Side-chain changes in a minibinder against a DUF427 protein

The starting design was a helical minibinder of 94 residues, set against a DUF427 domain-containing protein from Actinomycetota. Its first and second helices met the target, while the third made no steady contact. All structures here were modeled, and every binding outcome is a prediction drawn from those models rather than a measurement.

Target sequence: MSNTIELKTHEGLVKVLIGAVVIAESESAIQLLEGNLPACFYFPPGDVSSDLLTASTAVTHCPYKGNARYWHVTVDGVTHEDIVWAYDSPILSVSPIAGYMSFYNNRVQVVGLSK

Starting binder sequence: SKELEKEKENLKKQVKEFFELLSKFKDFSPEERKKLIKFYAEGGKRVLKNKYEEVKEKVEKSEDKEEAEKILKEVEKIVKEALKEIEEIEKENQ

This is the structural model for those sequences.
């Protein structure tokens, strides 16, 4: 039995913040829906503030999305560990999110999602 | 080598499922189908290329080179054929 994953393009500008600092800003975010789980948003890496990111050694595995690699984000001298992840080689049916970055919703503020 | 064979079989399954997904877009309007095809084709090409490079890297580090190289050639064929089919689908839908 396979898990059902749906991908939708999000229309409109979405920002991700920690405190007052914008760490991602995109009109091209992808919404991922997986079963009954809350939506997860994936951002093109070019729309993420790479100057704030430091590569992590953390790796996790999803049977459907593959291996996730992680980054830390440093804002105002505070490092938020493993708060960003991406799948470089997800399964092909989920391929639009390959290389896109996502954030833990309970650790960041996301603005622009409502319609 | 056993891990590489499993990766190859997983890729074959993913390719089959990917094109089954694309075939479902025939029930959409031509405009919607074109957007969905572009969306998945861009990602699909990226993932296929990444998968090939990942297997190639593992083969270069493998101690059983002969068997690993055989698997790499099989993966290369799968990737090339899938990329060609994606490009044909893109052409059909502009």
């Amino acid at each position: 039995m396979s898990n059902t994953i749906e991908l939708k393009t999000h229309e409109g500008l979405v920002k991700v913040l920690i405190g007052a600092v914008v760490i991602a800003e995109s009109e091209s975010a992808i919404q991922l829906l997986e079963g009954n789980l809350p939506a997860c948003f994936y951002f093109p890496p070019g729309d993420v503030s790479s100057d704030l990111l430091t590569a992590s050694t953390a790796v996790t595995h999803c049977p459907y999305k593959g291996n996730a690699r992680y980054w830390h984000v440093t804002v105002d001298g505070v490092t938020h560990e493993d708060i960003v992840w991406a799948y470089d080689s997800p399964i092909l049916s989920v391929s639009p999110i390959a290389g896109y970055m996502s954030f833990y919703n309970n650790r960041v503020q996301v603005v622009g999602l409502s319609k | 080598s056993k891990e590489l064979e499993k990766e190859k079989e997983n890729l074959k399954k993913q390719v089959k499922e990917f094109f089954e997904l694309l075939s479902k877009f025939k029930d959409f309007s031509p405009e919607e189908r074109k957007k969905l095809i572009k969306f998945y084709a861009e990602g699909g090409k990226r993932v296929l290329k990444n998968k090939y490079e990942e297997v190639k890297e593992k083969v270069e580090k493998s101690e059983d080179k002969e068997e690993a190289e055989k698997i790499l050639k099989e993966v290369e064929k799968i990737v090339k054929e899938a990329l060609k089919e994606i490009e044909e689908i893109e052409k059909e839908n502009q």

The site centered on the target's D88 to S93 loop and the helical S95 and P96 that follow it. Binder residues Q14, V15, F18, V47 and L48 gathered around target L92, while binder F39 reached the strand residues L7, T9 and I30. Binder R46, N50, K51 and E54 added hydrogen bonds along the loops. Each candidate was compared with the reference, the best design up to that point. All substitutions refer to the binder.

V15L+L48W was strongly disfavored by the calculation. Both original side chains had rested against target L92, and the candidate had no reliable pose. Enlarging both, especially to tryptophan, may have crowded the space around that leucine.

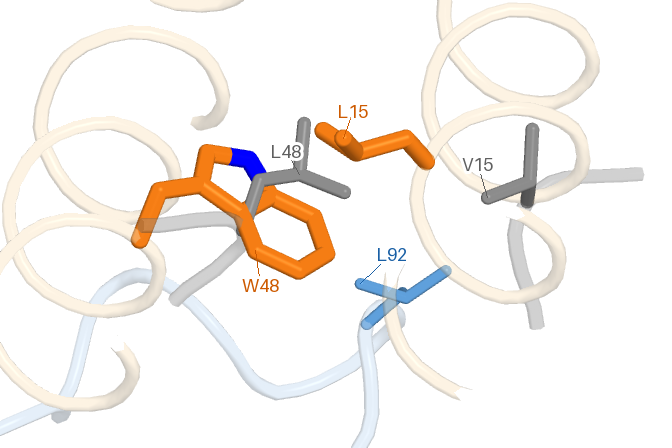
V15L+L48W beside target L92, with old side chains in gray, new ones in orange and target residues in blue. Throughout, dashed lines are the polar contacts of just the one model drawn; the discussion ignores those that don't recur across predictions.

With F39E+Y40W+G44K, predicted affinity fell steeply. F39 had covered target L7, T9, I30 and P96, Y40 had lain against P96, and the G44 backbone had hydrogen-bonded to S95. No dependable complex emerged. A carboxylate is a poor match for that largely nonpolar patch, though any of the substitutions could have contributed.

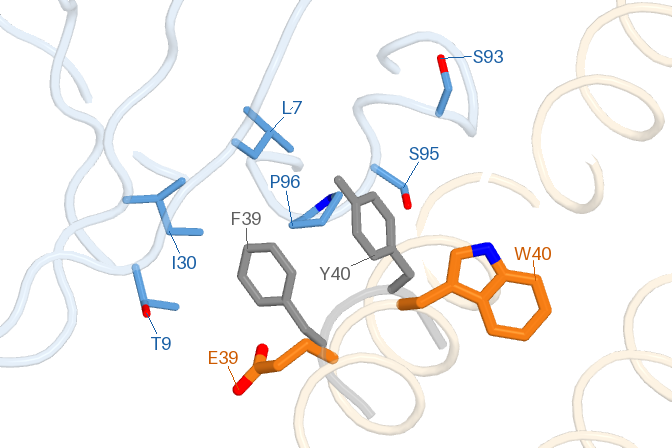
F39E+Y40W laid onto the reference pose, near target L7, T9, I30 and P96.

G44A+V47T ranked better and became the reference. A44 kept the backbone hydrogen bond to target S95, while T47 retained S89, P90 and L92 but no longer touched S95. Binder K51 gained a bond to the target's P90 backbone, and Q14 and V15 stopped packing against L92. Alanine generally stabilizes a helix relative to glycine, which may have helped, but neither substitution was tested alone.

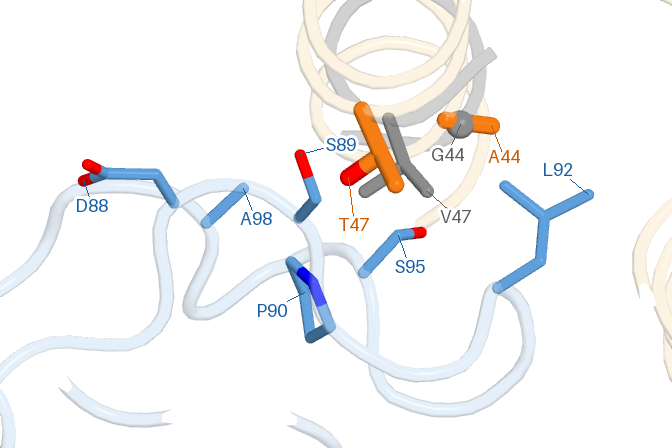
G44A+V47T next to target S89, P90, L92 and S95.

A44K+R46K lowered predicted affinity sharply and left the pose uncertain. R46 had hydrogen-bonded to the target backbone at P96 and A98. Lysine keeps the charge but lacks arginine's broad array of hydrogen-bond donors, and the other new lysine put a long, charged chain where alanine had sat beside target S95.

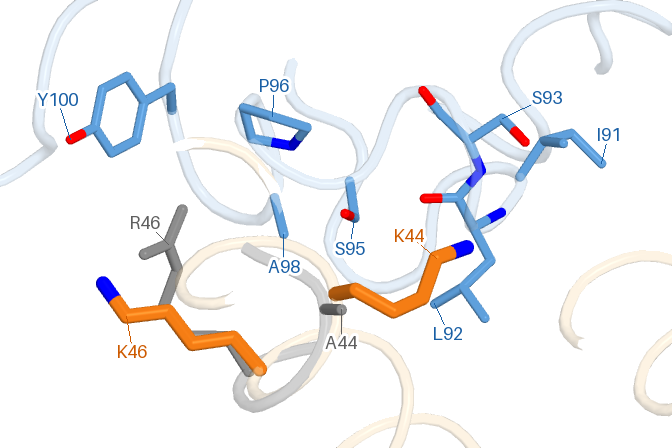
A44K+R46K superimposed on the reference pose, with target S95, P96, A98 and Y100.

Q14H+F18M+A44K ranked far worse, again without a trustworthy pose. Q14 had touched target I91 and bonded to the L92 backbone, and F18 had rested on L92. Changing both might have loosened the first helix's hold, but lysine at 44 was an equally plausible cause.

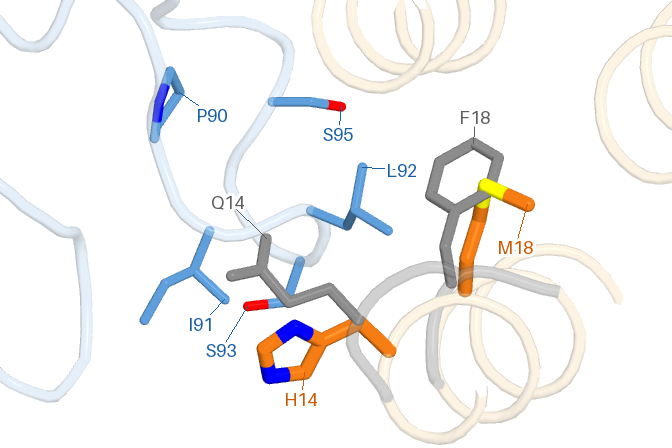
Q14H+F18M near target I91, L92 and S93.

For Y40W+E54F, predicted affinity decreased greatly. Tryptophan still lay against target P96, and binder Q14 regained its packing on L92. Phenylalanine, however, could not replace the hydrogen bond from E54 to target S89 and found no lasting contact. That made position 54 the likelier source of the loss.

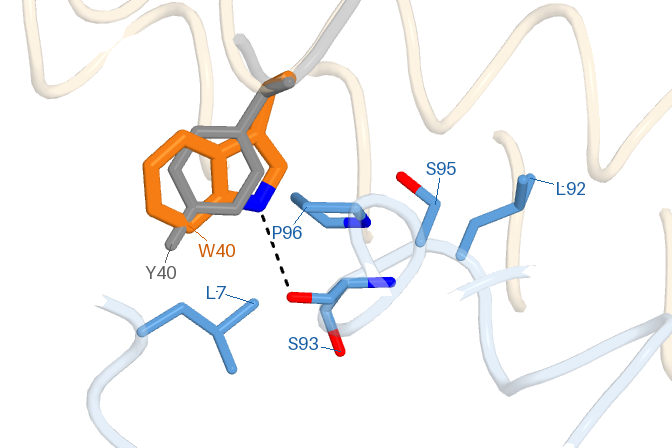
Y40W with target L7, S95 and P96.

The calculation heavily disfavored Y40I+G43I, which could not be placed reliably on the target. Y40 had covered target P96, while G43 only grazed S95, P96 and A98. A branched side chain in place of that glycine may have held the helix away from the surface, just as the neighboring aromatic contact was removed.

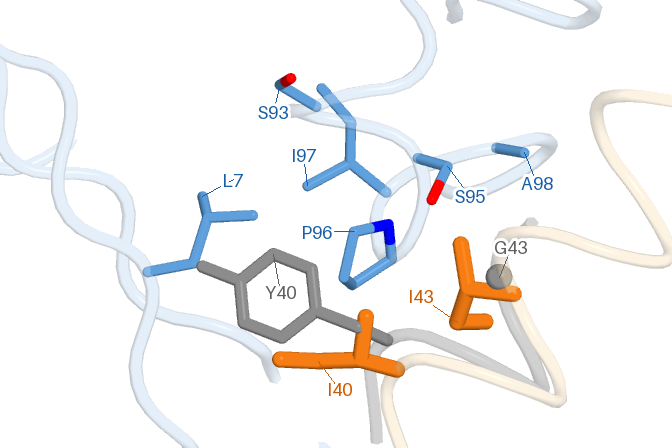
Y40I+G43I overlaid on the reference pose, beside target S95, P96 and A98.

Predicted affinity rose with F39L+T47M, making it the new reference. L39 kept target I30 and P96 while releasing L7 and T9, and M47 touched S89, P90 and L92 as threonine had. Binder V15 returned to L92, R46 settled against Y100 and N50 against D88, although K51 lost its hydrogen bonds to the target backbone. The smaller residue at 39 may have let the helix sit more comfortably.

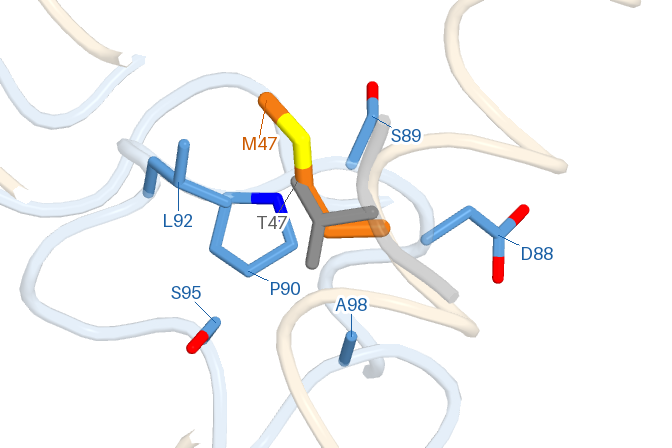
T47M among target S89, P90 and L92.

Y40D+R46F brought a large drop in predicted affinity, with no credible pose. In the reference, Y40 lay on target P96 and bonded through its own backbone to S95, while R46 engaged P96, A98 and Y100. Aspartate offers little surface to a proline ring, and phenylalanine cannot donate arginine's hydrogen bonds, so both changes probably hurt.

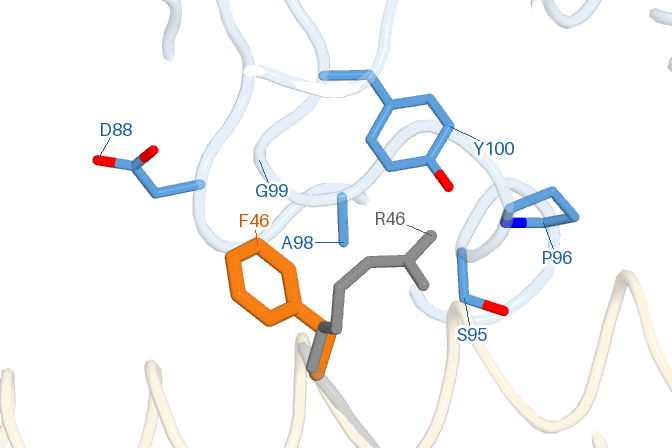
R46F placed on the reference pose, near target P96, A98 and Y100.

Q14E+L39F+E74L ranked much worse. E14 kept the bond to the target's L92 backbone, position 74 stayed off the interface, and F39 recovered L7 and T9. Binder M47 also reached A98, but R46 left Y100 and N50 lost its hold on D88. Those contacts had improved when leucine arrived at 39, suggesting that phenylalanine reached the strands at the expense of the loops.

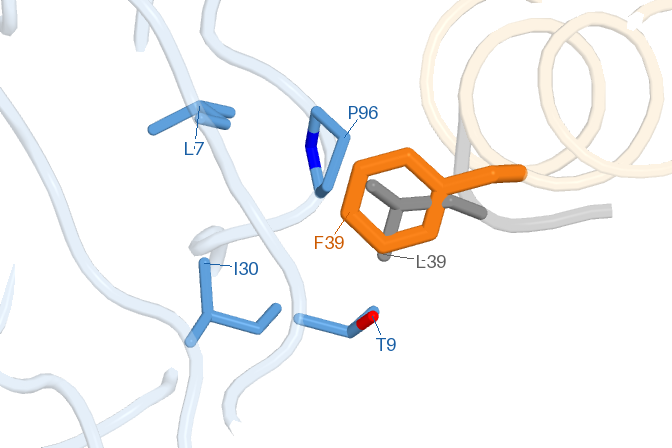
L39F facing target L7, T9, I30 and P96.

Predicted affinity fell a long way with Q14M+K51L. Methionine packed against target I91 and L92 but gave up the hydrogen bond to the L92 backbone. Leucine lost the lysine's contact with S89, and binder V15 slipped off L92. Nonpolar packing at 14 seemed a poor exchange for the bond, although the change at 51 may have shared the blame.

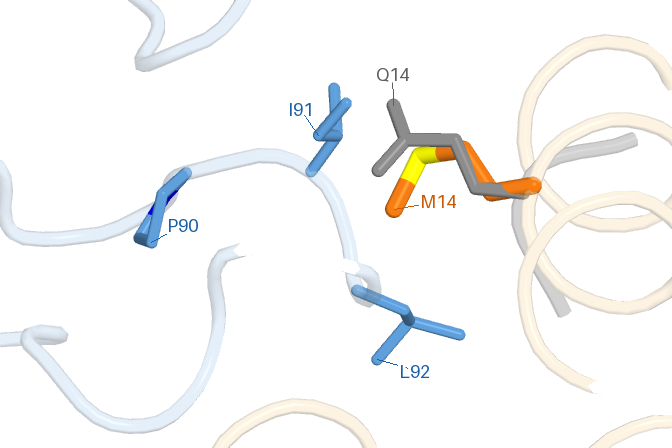
Q14M alongside target P90, I91 and L92.

E53K+E66K left predicted affinity essentially unchanged, and the reference stayed. Neither position had a steady target contact before or after, which probably explains why reversing their charges mattered so little.

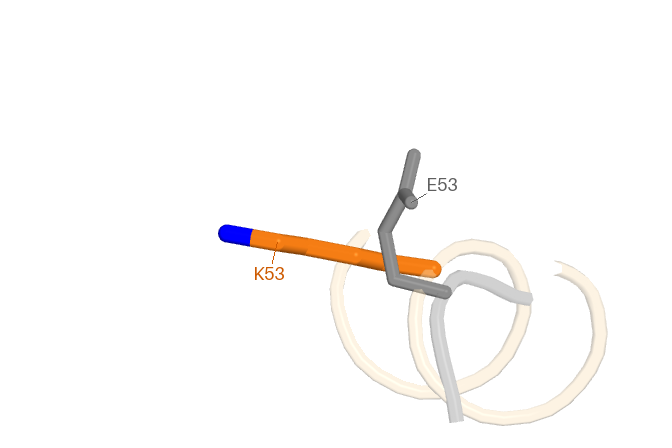
E53K, with no target residue close enough to be drawn.

V15L+Y40Q+E54K was disfavored by a wide margin. L15 still touched target L92, and Q40 stayed on P96 while trading the bond to S95 for one to the S93 backbone. Binder L39 picked up L7 and K8, and G43 bonded to S95. However, K54 lost S89, R46 lost A98 and Y100, and N50 lost its bond to D88. The new contacts apparently could not make up for a weaker hold on the loops.

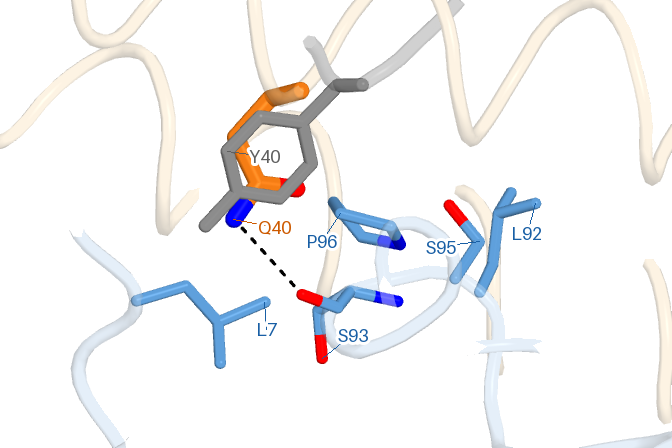
Y40Q near target S93, S95 and P96.

F18D+Y40A cut predicted affinity severely and gave no convincing complex. The substitutions removed the aromatic rings covering target L92 and P96. Much of the nonpolar contact would have gone with them, leaving a charge next to the leucine.

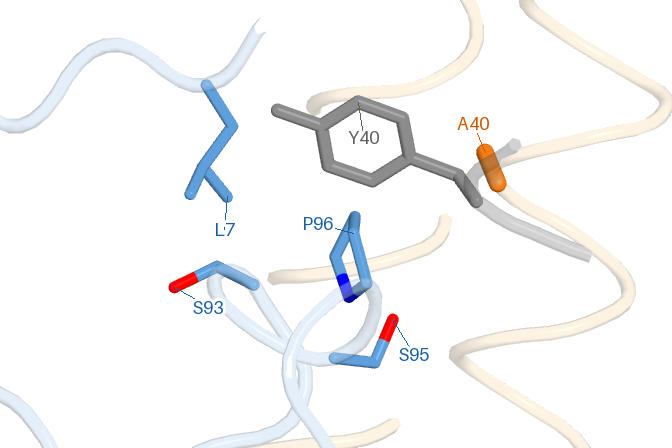
Y40A mapped onto the reference pose, with target L7, S95 and P96.

M47A+E85R+E90M was favored by the calculation and was carried forward. Methionine had touched target S89, P90 and L92, whereas alanine touched only P90. Binder Q14 regained packing on L92, V15 lost it, and A44 lost its bond to S95. The binder's R85 and M90, in the third helix, made no steady target contact. These contacts did not explain the gain, which could not be assigned to any one substitution.

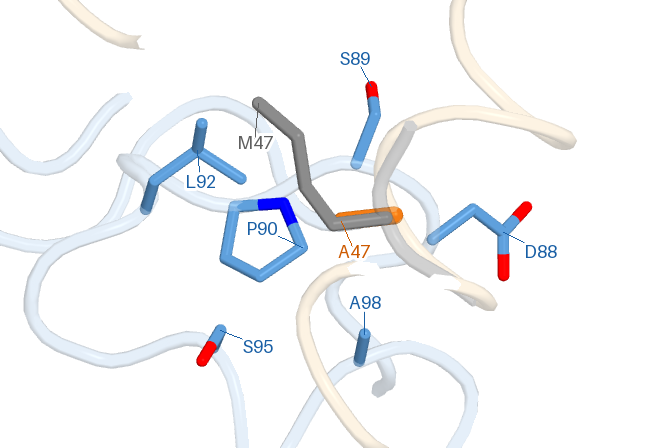
M47A beside target S89, P90 and L92.

Q14E+Y40W ranked about level with the reference and was not kept. E14 let go of target I91 but preserved the packing and hydrogen bond at L92. W40 matched tyrosine's contacts with L7, S95 and P96 and added a bond to the S93 backbone, while binder A44 bonded to S95 again. Their tolerance here suggested that accompanying substitutions drove the earlier losses, though the reference had since changed.

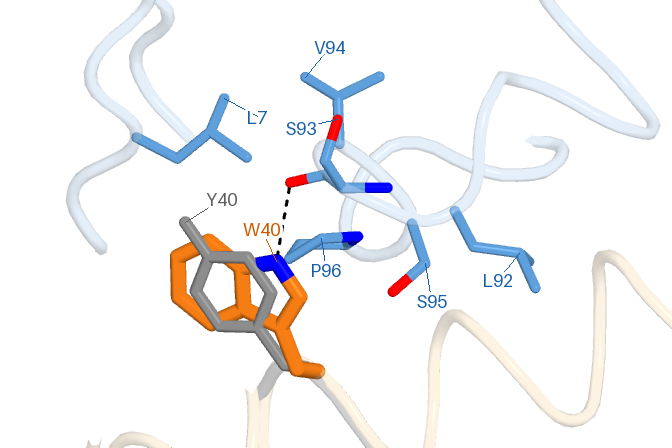
Q14E+Y40W, showing W40 near target L7, S93, S95 and P96.

A44K+L48I decreased predicted affinity substantially. Lysine pressed against target S95, which alanine had only brushed, and I48 lost leucine's faint contact with L92. Binder Y40 gained a bond to S93 and A47 engaged S89, but Q14 lost all contact with I91 and L92. The lysine may have shifted the binder enough to pull the first helix off the loop.

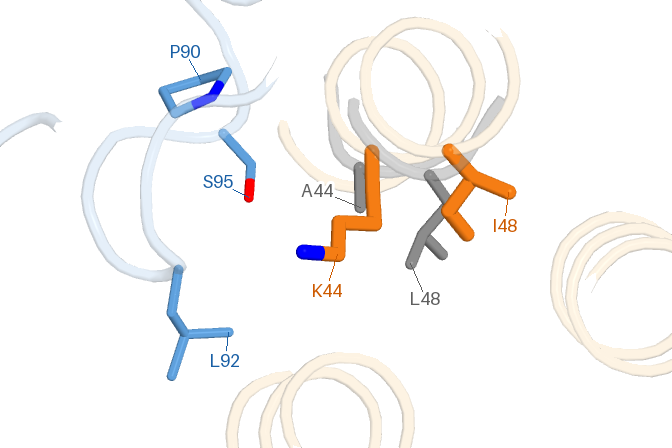
A44K+L48I around target P90, L92 and S95.

With A44I+K51A, predicted affinity held roughly steady, and the reference was retained. Isoleucine packed against target L92 and bonded through its backbone to S95, while binder Y40 lost its own bond to S95. A51 barely reached S89, where lysine had packed. Position 44 thus seemed able to take some nonpolar bulk, and K51 looked dispensable, unless a gain and a loss canceled.

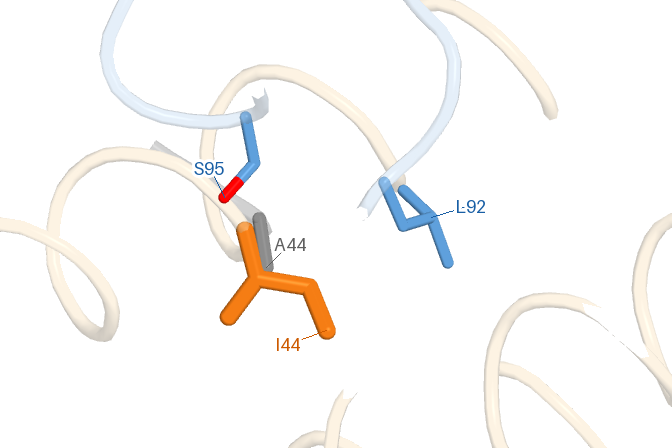
A44I next to target L92 and S95.

Y40F+A44K ranked far below the reference and produced no reliable pose. Y40 had contacted target L7, S95 and P96, with A44 just skimming L92 and S95. Phenylalanine removes only a hydroxyl, so the lysine was the stronger suspect: every candidate carrying it at 44 had fared badly.

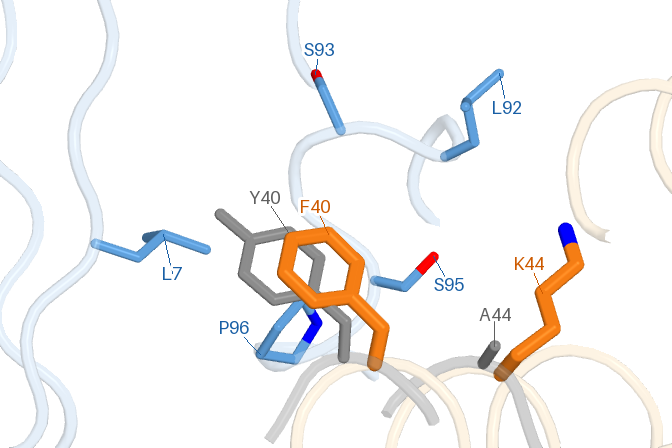
Y40F+A44K with target L7, L92, S95 and P96.

The best design overall was the one produced by M47A+E85R+E90M. It differed from the start by F39L+G44A+V47A+E85R+E90M, ranked far better, and had a confidently predicted interface.

Final binder sequence: SKELEKEKENLKKQVKEFFELLSKFKDFSPEERKKLIKLYAEGAKRALKNKYEEVKEKVEKSEDKEEAEKILKEVEKIVKEALKRIEEIMKENQ

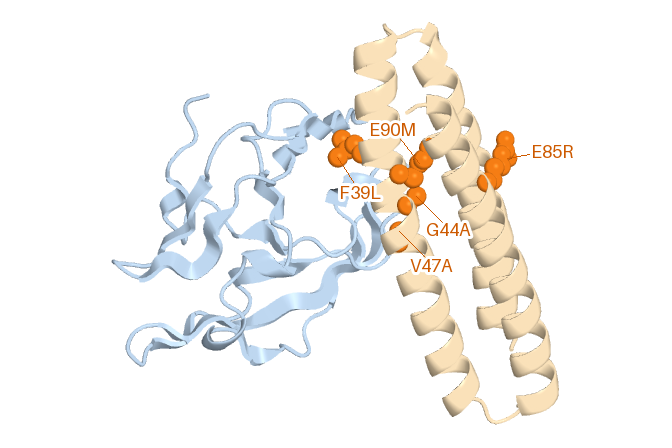
The whole final complex, with the target in pale blue, the binder in pale orange and side chains that differ from the start as orange spheres.

The predictions favored a binder that covered the target's L92 and P96 with nonpolar surface and hydrogen-bonded to the surrounding loops. On the first helix, that meant F18 against target L92, L21 against S93, and a polar residue at 14, glutamine or possibly glutamate, bonding to the L92 backbone. On the second, it meant leucine at 39 over target I30 and P96, with tyrosine or tryptophan at 40. The favored polar contacts ran from binder R46 to the target's P96 and A98 backbone, from N50 to the D88 backbone, and from E54 to S89.

The best model kept glycine at 43 and alanine at 44 and 47, although isoleucine at 44 and methionine at 47 also appeared compatible. The calculation disfavored candidates with lysine at 44, a bulky residue at 43 or 48, an acid at 18, 39 or 40, a nonaromatic residue at 40, or a replacement for R46 or E54. Because substitutions always came in groups, these preferences remained inferences, best supported where a pattern recurred, as it did for lysine at 44.